# Mutations in a nanobody designed against a bacterial DUF190 protein

The target is a bacterial DUF190 domain-containing protein: MDVYHIWCDLQLGSSDVEFADAVRAYLGRLAEDGRIAGHRLTRRKLGLGPRTLGEFQIEIDVEELAQLDRAFGEVSRREAPIESLHHAVNRHAARVEFALYRDFPDPGRVRGSERF

The starting binder is a nanobody (VHH): QVQLQESGGGLVQAGGSLRLSCAASGSSSIINLMGWYRQAPGKQRELVAHSSSDGGTDYADSVKGRFTISRDNAKNTVYLQMNSLKPEDTAVYYCNALLIRSMFDVHLYWGQGTQVTVSS

Computed backbone of the complex, before any changes:
């Protein structure tokens, strides 16, 4: 499983609950359609962590990198209601950063062949 | 539209070396991830190596220590130096590129492939 991580803050004046609702509606619809494998929204707890990371973190699970293109490519974004759901999330977000992670151990690190 | 142009494939004897290049055109921004996959006849396409714009690299276990990926961010060009080549490295090598323009605007591109043949 590959994980697309996003960190962001909210735009000044944005509602945190409205942002969360928009994320659930958008990514929930993509998950229902089989375009992503899973999603999760988390928020910084007790202010703990590096100041370079945003207040919110979005995790998006995909089985392979090509799924990111199928989920977030131009064709997907033009599809109703996907386009409006996408906009409803983006209008809240500020200071966006992203990274790619993968499950570890991955399939290439098979027990019985380890190089510890 | 990003277009990928591969070069450097060919025929080489076992133990020899080749250097593959892949240039991306049609993007004004640095491409986030560029890499190489390969497909031998009758096999599934498999990852060989990735190189990120941030300097990260990843390799398939079968090529670690023999292959080196590098990139030139200014040219959006990725290279694969292939040393100590084995007959099992014979495949069509495909370049790919992942471009992330915004958090929900992601595109994956593929080249046409270049043949690498390693004779014993």
């Amino acid at each position: 499983m590959d994980v697309y991580h996003i960190w962001c803050d909210l735009q000044l004046g944005s509602s945190d609950v409205e942002f969360a609702d928009a994320v659930r509606a958008y990514l929930g619809r993509l998950a229902e359609d089989g375009r992503i494998a899973g999603h999760r929204l988390t928020r910084r707890k007790l202010g703990l962590g590096p100041r370079t990371l945003g207040e919110f973190q979005i995790e998006i699970d995909v089985e392979e990198l090509a799924q990111l293109d199928r989920a977030f490519g131009e064709v997907s974004r033009r599809e109703a209601p996907i386009e409006s759901l996408h906009h409803a999330v983006n209008r809240h977000a500020a200071r966006v950063e992203f990274a790619l992670y993968r499950d570890f151990p991955d399939p290439g690190r098979v027990r019985g062949s380890e190089r510890f | 539209q990003v277009q990928l142009q591969e070069s450097g494939g060919g025929l080489v004897q076992a133990g020899g070396s080749l250097r593959l290049s892949c240039a991306a055109s049609g993007s004004s921004s640095i491409i986030n991830l560029m890499g190489w996959y390969r497909q031998a006849p009758g096999k599934q396409r498999e990852l060989v190596a990735h190189s990120s714009s941030d300097g990260g690299t990843d390799y398939a276990d079968s090529v670690k220590g023999r292959f080196t990926i590098s990139r030139d961010n200014a040219k959006n060009t990725v290279y694969l130096q292939m040393n100590s080549l084995k007959p099992e490295d014979t495949a069509v090598y495909y370049c790919n590129a992942l471009l992330i323009r915004s958090m929900f605007d992601v595109h994956l591109y593929w080249g046409q492939g270049t043949q690498v043949t390693v004779s014993s």

The site on the target is largely hydrophobic. Its strands supply Tyr4, Ile6, Ile60, Phe98 and Leu100, and its helices supply Tyr26, Leu65, Ala66, Leu68, Asp69, Phe72, His86, Val89 and Asn90. The starting nanobody meets this surface mainly through its CDR3 loop. Residues are numbered sequentially along each chain, not by an antibody scheme.

All structures and binding effects described here are computed, not measured. Each mutant is built on and compared with the working design, the best design up to that point.

## 1. Binder positions 98 and 105

In CDR3, this mutant changes leucine 98 to tyrosine and aspartate 105 to alanine. Leu98 grazes target Leu100, and Asp105 forms a salt bridge with target Arg77. Versus the working design, the mutant is predicted to be the weaker binder, and it is set aside.

Tyr98 rests against target Leu65, while Ala105 only brushes target His86. The lost salt bridge may outweigh the new packing, or the ring may fit poorly at 98.

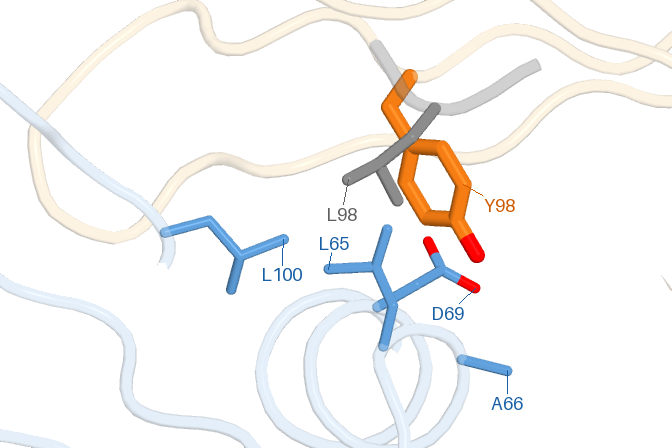
Leucine 98 to tyrosine near target Leu65, Ala66, Asp69 and Leu100, with the old side chain gray, the new one orange and target residues blue. Throughout, dashed lines are the polar contacts of just the one model drawn; the text goes by what most predictions agree on, which may be fewer bonds.

## 2. Binder positions 32, 100 and 104

The mutations are asparagine 32 to methionine in CDR1, with isoleucine 100 to proline and phenylalanine 104 to tryptophan in CDR3. Ile100 lies against target Phe98, which Asn32 touches lightly. Phe104 occupies a pocket lined by target Ile6, Tyr26, Ile60, Phe72, His86 and Val89. Compared with the working design, predicted binding is judged far worse, and nothing is kept.

No reliable binding geometry emerges. Proline may distort the loop, and tryptophan may suit the pocket poorly.

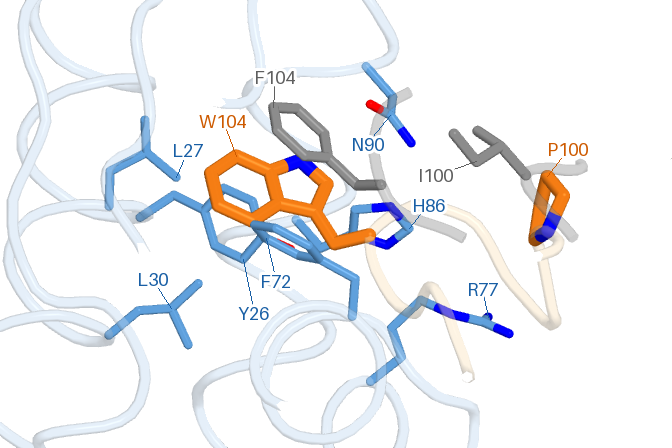
Phenylalanine 104 to tryptophan and isoleucine 100 to proline, laid onto the working design's pose near target Tyr26, Phe72 and His86.

## 3. Binder positions 50, 102 and 104

Histidine 50 to tyrosine in CDR2 accompanies serine 102 to glutamate and phenylalanine 104 to tyrosine in CDR3. His50 and Ser102 skim target Leu65 and Tyr4, respectively, while Phe104 fills the pocket. These mutations would seem to leave predicted affinity far lower, so the working design stands.

The complex cannot be modelled with confidence. Burying a tyrosine hydroxyl in a mostly nonpolar pocket is one plausible cost, and the new charge nearby is another.

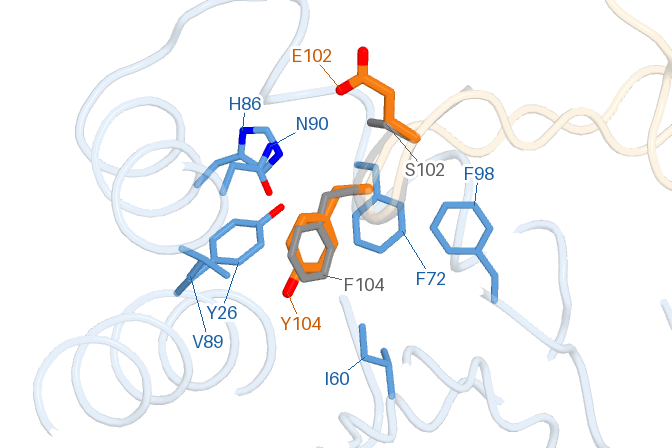
Phenylalanine 104 to tyrosine and serine 102 to glutamate, with target Tyr26, Ile60, Phe72 and His86.

## 4. Binder positions 104 and 108

This mutant pairs phenylalanine 104 to valine, in the pocket, with leucine 108 to valine, further along CDR3. Leu108 sits against target Ala66 and Asp69, with a backbone hydrogen bond to the latter. Upon these mutations, the complex is predicted to form far less readily, and both are dropped.

The binder's placement is uncertain. Valine is hydrophobic but probably too short to fill the space that either original side chain occupies.

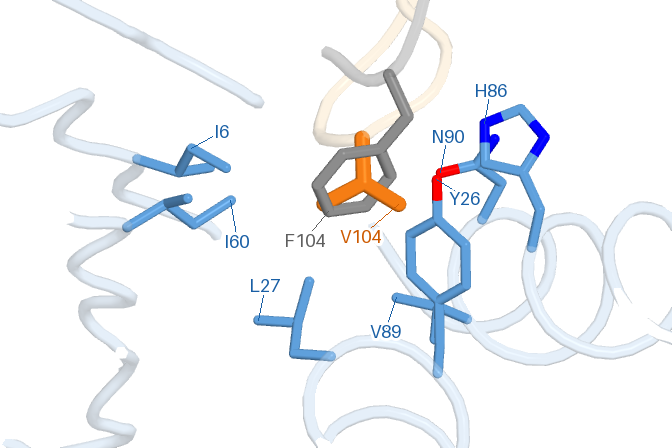
Phenylalanine 104 to valine, with target Ile6, Tyr26, Ile60, His86 and Val89.

## 5. Binder positions 100 and 104

Isoleucine 100 to glutamate alters the residue lying on target Phe98, and phenylalanine 104 to tyrosine alters the pocket residue. Against the working design, this mutant is expected to be a far weaker binder, and it is not retained.

Its contacts cannot be assigned reliably. A carboxylate is likely a poor partner for a phenyl ring. Tyr104 is shared with mutant 3, which casts suspicion on the hydroxyl without isolating it.

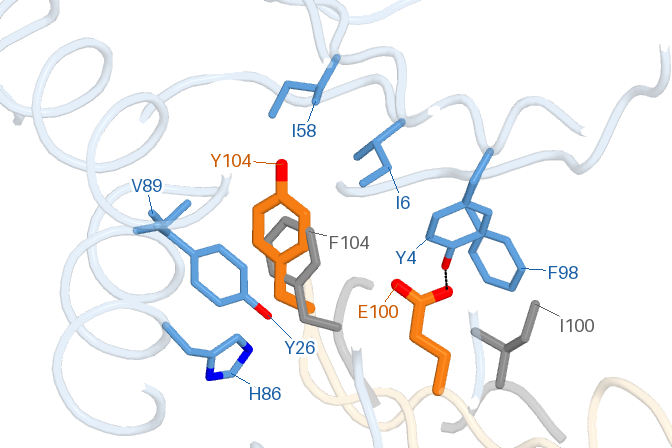
Phenylalanine 104 to tyrosine and isoleucine 100 to glutamate, with target Tyr4, Ile6, Tyr26 and Phe98.

## 6. Binder positions 58, 100 and 106

The mutations are aspartate 58 to asparagine in CDR2, with isoleucine 100 to phenylalanine and valine 106 to threonine in CDR3. Asp58 forms a salt bridge with target Arg102, and Ile100 contacts target Phe98. Val106 nestles among target Tyr4, Leu68 and Phe72, sharing a backbone hydrogen bond with Phe72. Computed binding is judged worse than that of the working design, which stays.

Phe100 reaches both Tyr4 and Phe98 of the target, but Asn58 loses the salt bridge and Thr106 keeps only its packing against target Phe72. Binder Leu108 also trades target Ala66 for Leu65. Threonine resembles valine in shape, so its polarity may be what disturbs this hydrophobic patch.

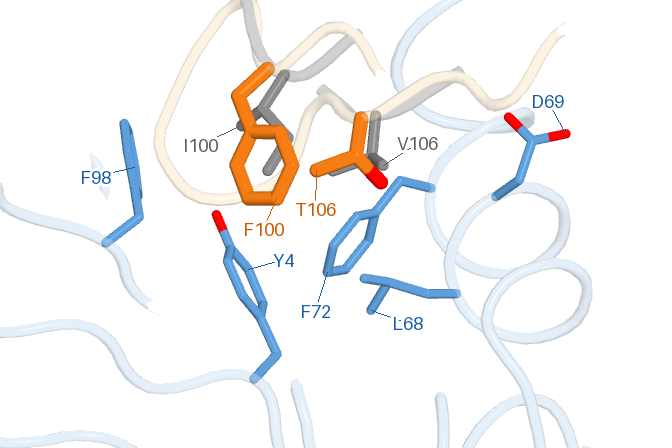
Valine 106 to threonine and isoleucine 100 to phenylalanine, with target Tyr4, Leu68, Phe72 and Phe98.

## 7. Binder positions 58, 103 and 108

Aspartate 58 to glutamate joins methionine 103 to leucine and leucine 108 to phenylalanine. Asp58 pairs with target Arg102, and Leu108 meets target Ala66 and Asp69. Met103, in CDR3, extends among target Ile6, Asn90, Ala93 and Val96 and makes a backbone hydrogen bond to target Tyr4. The changes appear to leave modelled affinity lower, and none is adopted.

Leu103 retains only target Ile6 and Val96, and Glu58 has no lasting contact. Binder Phe108 gains target Leu65 but loses the hydrogen bond to Asp69, while binder Phe104 adds target Leu27. Branched leucine may lack the reach and flexibility of methionine, though the other losses could also matter.

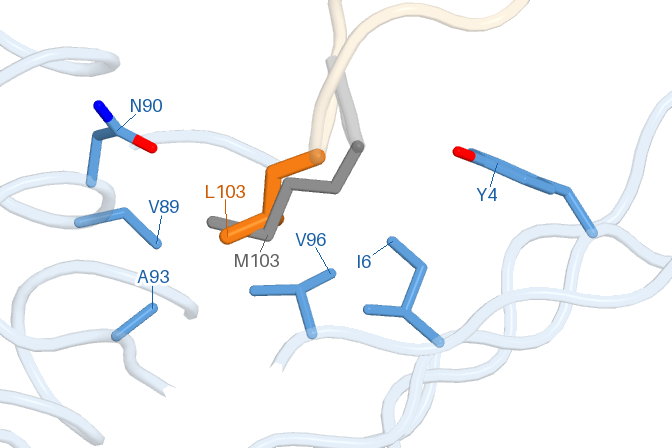
Methionine 103 to leucine, with target Tyr4, Ile6, Asn90, Ala93 and Val96.

## 8. Binder positions 98, 101 and 107

Within CDR3, the mutations are leucine 98 to glycine, arginine 101 to tryptophan and histidine 107 to leucine. Leu98 grazes target Leu100, Arg101 has no consistent partner, and His107 rests on target Gly73. With these changes, the complex is expected to form far less readily, so the working design is unchanged.

There is no dependable model of the interface to explain this. Glycine might loosen the base of the loop.

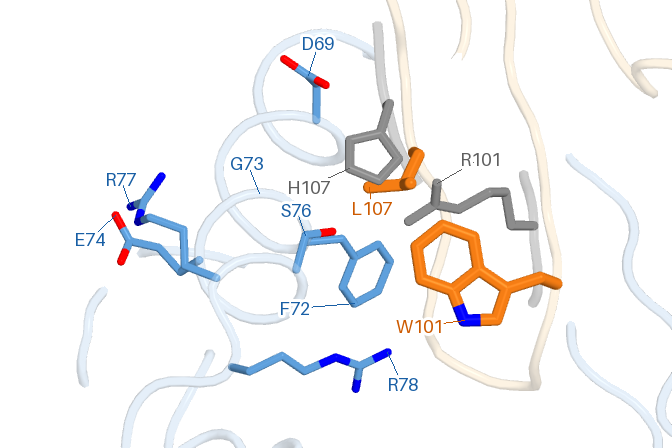
Histidine 107 to leucine and arginine 101 to tryptophan, with target Phe72, Gly73 and Arg77.

## 9. Binder positions 33 and 108

This mutant combines leucine 33 to tyrosine in CDR1 with leucine 108 to tyrosine. Leu33 just reaches target Leu65, and Leu108 lies on target Ala66 and Asp69. Versus the working design, it is predicted to be the stronger binder, and it becomes the new working design.

Tyr108 covers target Leu65 and Ala66 and keeps the backbone hydrogen bond to Asp69, whereas Tyr33 makes no stable contact. Binder Asp58 loses its salt bridge, and the binder's framework Lys64 no longer sits near the like charge of target Arg109. That separation also occurs in mutants 1, 6 and 7, so the ring lying along the helix is a likelier source of the gain, although it is not tested alone.

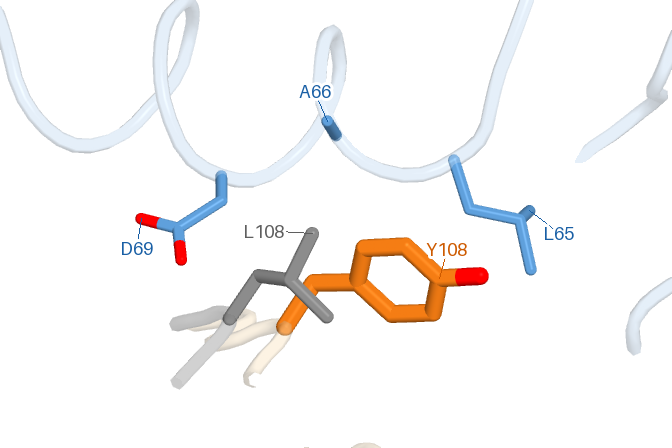
Leucine 108 to tyrosine, with target Leu65, Ala66 and Asp69.

## 10. Binder positions 33, 54 and 58

Tyrosine 33 to leucine restores the original residue, alongside aspartate 54 to glycine and aspartate 58 to alanine in CDR2. None of the replaced residues holds a steady target contact. Assessed against the working design, predicted binding is judged better, and all three mutations are carried forward.

Leu33 brushes target Leu100, Gly54 and Ala58 have no steady partners, and binder Tyr108 now also packs against target Asp69. These small shifts do not clearly explain the gain, and removing two negative charges may help indirectly. Tyr33 is evidently dispensable.

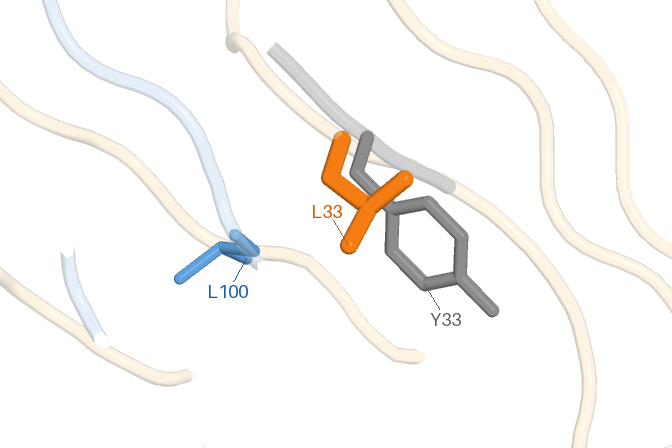
Tyrosine 33 to leucine, with target Leu100.

## 11. Binder positions 100 and 104

The mutations are isoleucine 100 to leucine and phenylalanine 104 to tryptophan. In the current working design, Ile100 contacts target Tyr4 and Phe98, and Phe104 still fills the pocket. It would seem that the pair leaves predicted affinity far lower, and it is discarded.

Leu100 loses target Phe98. Trp104 keeps the pocket contacts, adds target Leu27 and hydrogen-bonds to target Asn90. More contacts need not mean a better fit: the larger ring may crowd the pocket, or the loss at position 100 may dominate.

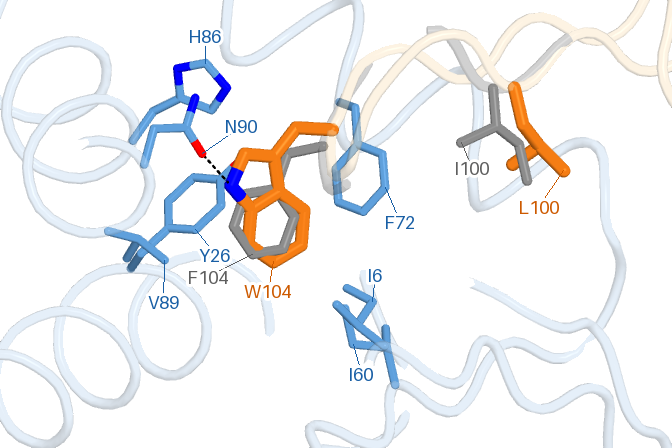
Phenylalanine 104 to tryptophan and isoleucine 100 to leucine, with target Tyr26, Phe72, His86 and Asn90.

## 12. Binder positions 98, 106 and 108

Leucine 98 to phenylalanine comes with valine 106 to phenylalanine and tyrosine 108 to glutamate. Leu98 skims target Leu100, Val106 contacts target Tyr4, Leu68 and Phe72, and Tyr108 spans target Leu65, Ala66 and Asp69. Upon mutation, the modelled complex forms less readily, and the working design is kept.

Phe98 meets target Leu65, and Phe106 exchanges target Tyr4 for Leu100. Glu108 preserves the backbone hydrogen bond but packs only against target Ala66. It probably suffers from both the lost ring and repulsion by target Asp69.

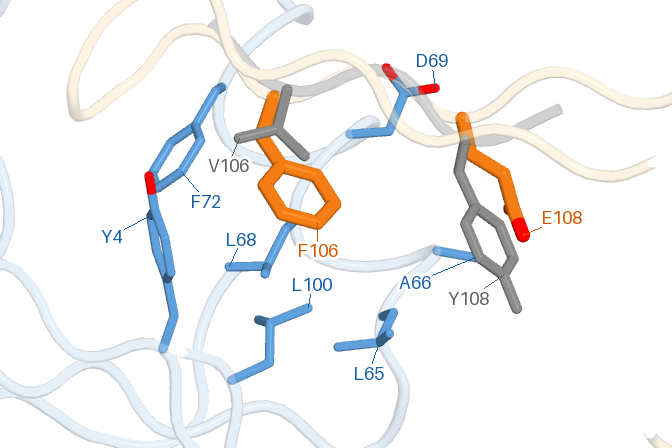
Valine 106 to phenylalanine and tyrosine 108 to glutamate, with target Tyr4, Leu65, Asp69 and Phe72.

## 13. Binder positions 33, 100 and 103

This mutant carries leucine 33 to phenylalanine, isoleucine 100 to asparagine and methionine 103 to asparagine. Leu33 lightly touches target Leu100, Ile100 covers target Tyr4 and Phe98, and Met103 lies among target Ile6, Asn90, Ala93 and Val96. Relative to the working design, it is computed to be a far weaker binder, and it goes no further.

No trustworthy pose is found. Two polar amides are presumably poor replacements for hydrophobic side chains on this surface.

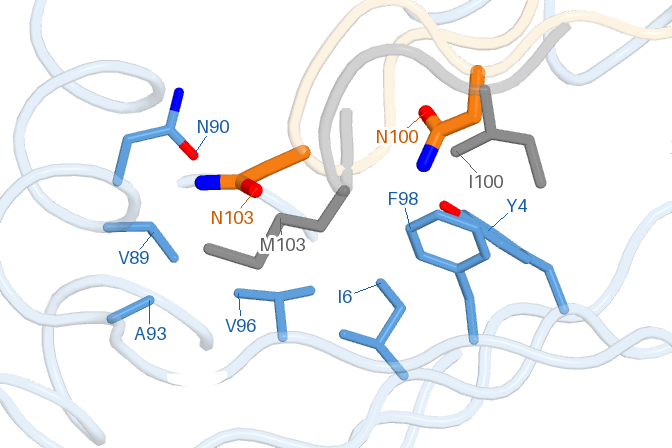
Methionine 103 and isoleucine 100 to asparagine, laid onto the working design's pose near target Tyr4, Ile6, Val96 and Phe98.

## 14. Binder positions 102, 104 and 108

The mutations are serine 102 to aspartate, phenylalanine 104 to lysine and tyrosine 108 to aspartate. Ser102 grazes target Tyr4, Phe104 sits in the pocket, and Tyr108 lies along target Leu65, Ala66 and Asp69. Modelled binding is judged far worse than that of the working design, which remains in place.

The bound arrangement is unresolved. The previous pose would bury a lysine and put an aspartate beside target Asp69, both probably costly.

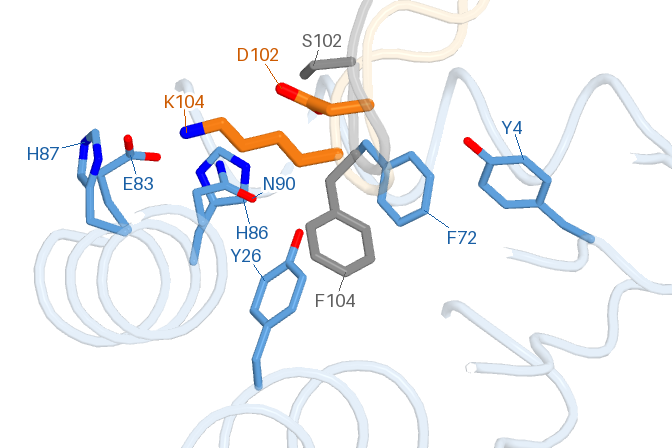
Phenylalanine 104 to lysine and serine 102 to aspartate, laid onto the working design's pose near target Tyr4, Tyr26, Phe72 and His86.

## 15. Binder positions 33 and 98

Leucine 33 to methionine and leucine 98 to glycine replace two residues that only brush target Leu100. They appear to leave computed affinity far lower, and neither is kept.

The binder cannot be placed with confidence, and such light contacts do not explain so large a loss. Gly98 also occurs in mutant 8, suggesting that Leu98 supports the shape of CDR3.

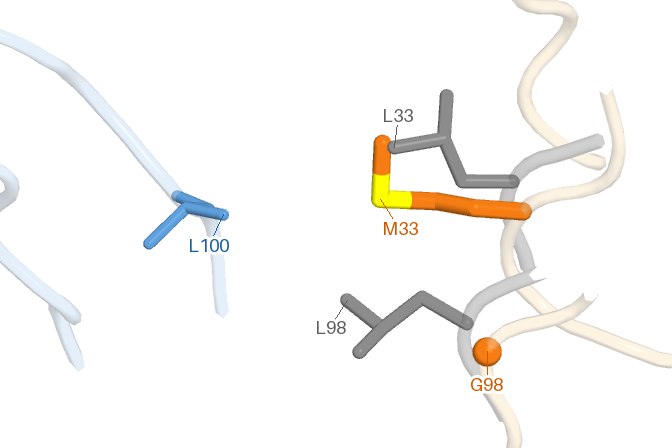
Leucine 98 to glycine and leucine 33 to methionine, with target Leu100.

## 16. Binder positions 32, 105 and 108

Asparagine 32 to threonine accompanies aspartate 105 to arginine and tyrosine 108 to phenylalanine. Asn32 skims target Phe98, Asp105 now only grazes target Phe72, and Tyr108 covers target Leu65, Ala66 and Asp69. After these mutations, the complex is predicted to form far less readily, and the working design stands.

Phe108 reproduces the tyrosine's contacts, including the backbone hydrogen bond, while Thr32 and Arg105 make no lasting ones. The contacts do not account for the drop. The charge reversal at 105, once paired with target Arg77, is one possible cause.

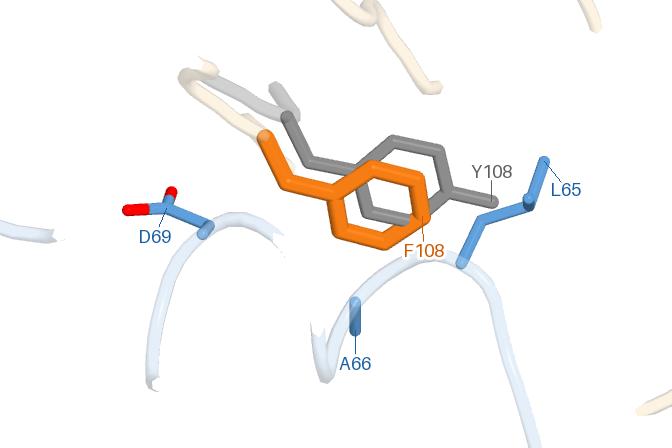
Tyrosine 108 to phenylalanine, with target Leu65, Ala66 and Asp69.

## The final design

The best design overall is mutant 10: QVQLQESGGGLVQAGGSLRLSCAASGSSSIINLMGWYRQAPGKQRELVAHSSSGGGTAYADSVKGRFTISRDNAKNTVYLQMNSLKPEDTAVYYCNALLIRSMFDVHYYWGQGTQVTVSS

It differs from the start by aspartate 54 to glycine, aspartate 58 to alanine and leucine 108 to tyrosine. Its predicted binding is far better, and its interface is modelled with confidence, although binder Lys64 again lies near target Arg109.

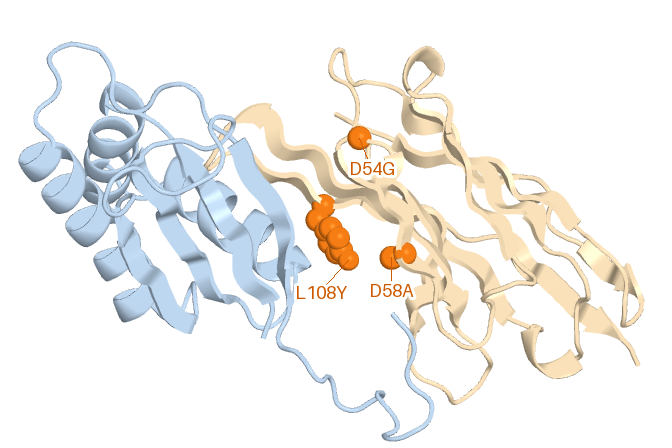
The final complex, with the target pale blue, the binder pale orange and side chains that differ from the start as orange spheres.

## What this target wants from a binder

The predictions favor a hydrophobic CDR3 face with closely matched side chains. Binder Phe104 fills the pocket bounded by target Tyr26, Phe72 and His86. Flexible Met103 reaches target Ile6, Asn90, Ala93 and Val96, while compact, branched Ile100 and Val106 cover the surface around target Tyr4. Tyr108 lays a ring along the helix at target Leu65. Backbone hydrogen bonds to target Tyr4 and Asp69 complete the interface. Around it, the predictions favor leucine at binder positions 33 and 98, and small, uncharged residues at 54 and 58.

They disfavor replacing binder Phe104, since every mutant that does so fares far worse. They also weigh against polar residues at binder positions 100, 103 and 106, acids at 102 and 108, glycine or aromatic rings at 98, and possibly arginine at 105. Because every mutant combines several mutations, these preferences are inferences from patterns rather than isolated effects.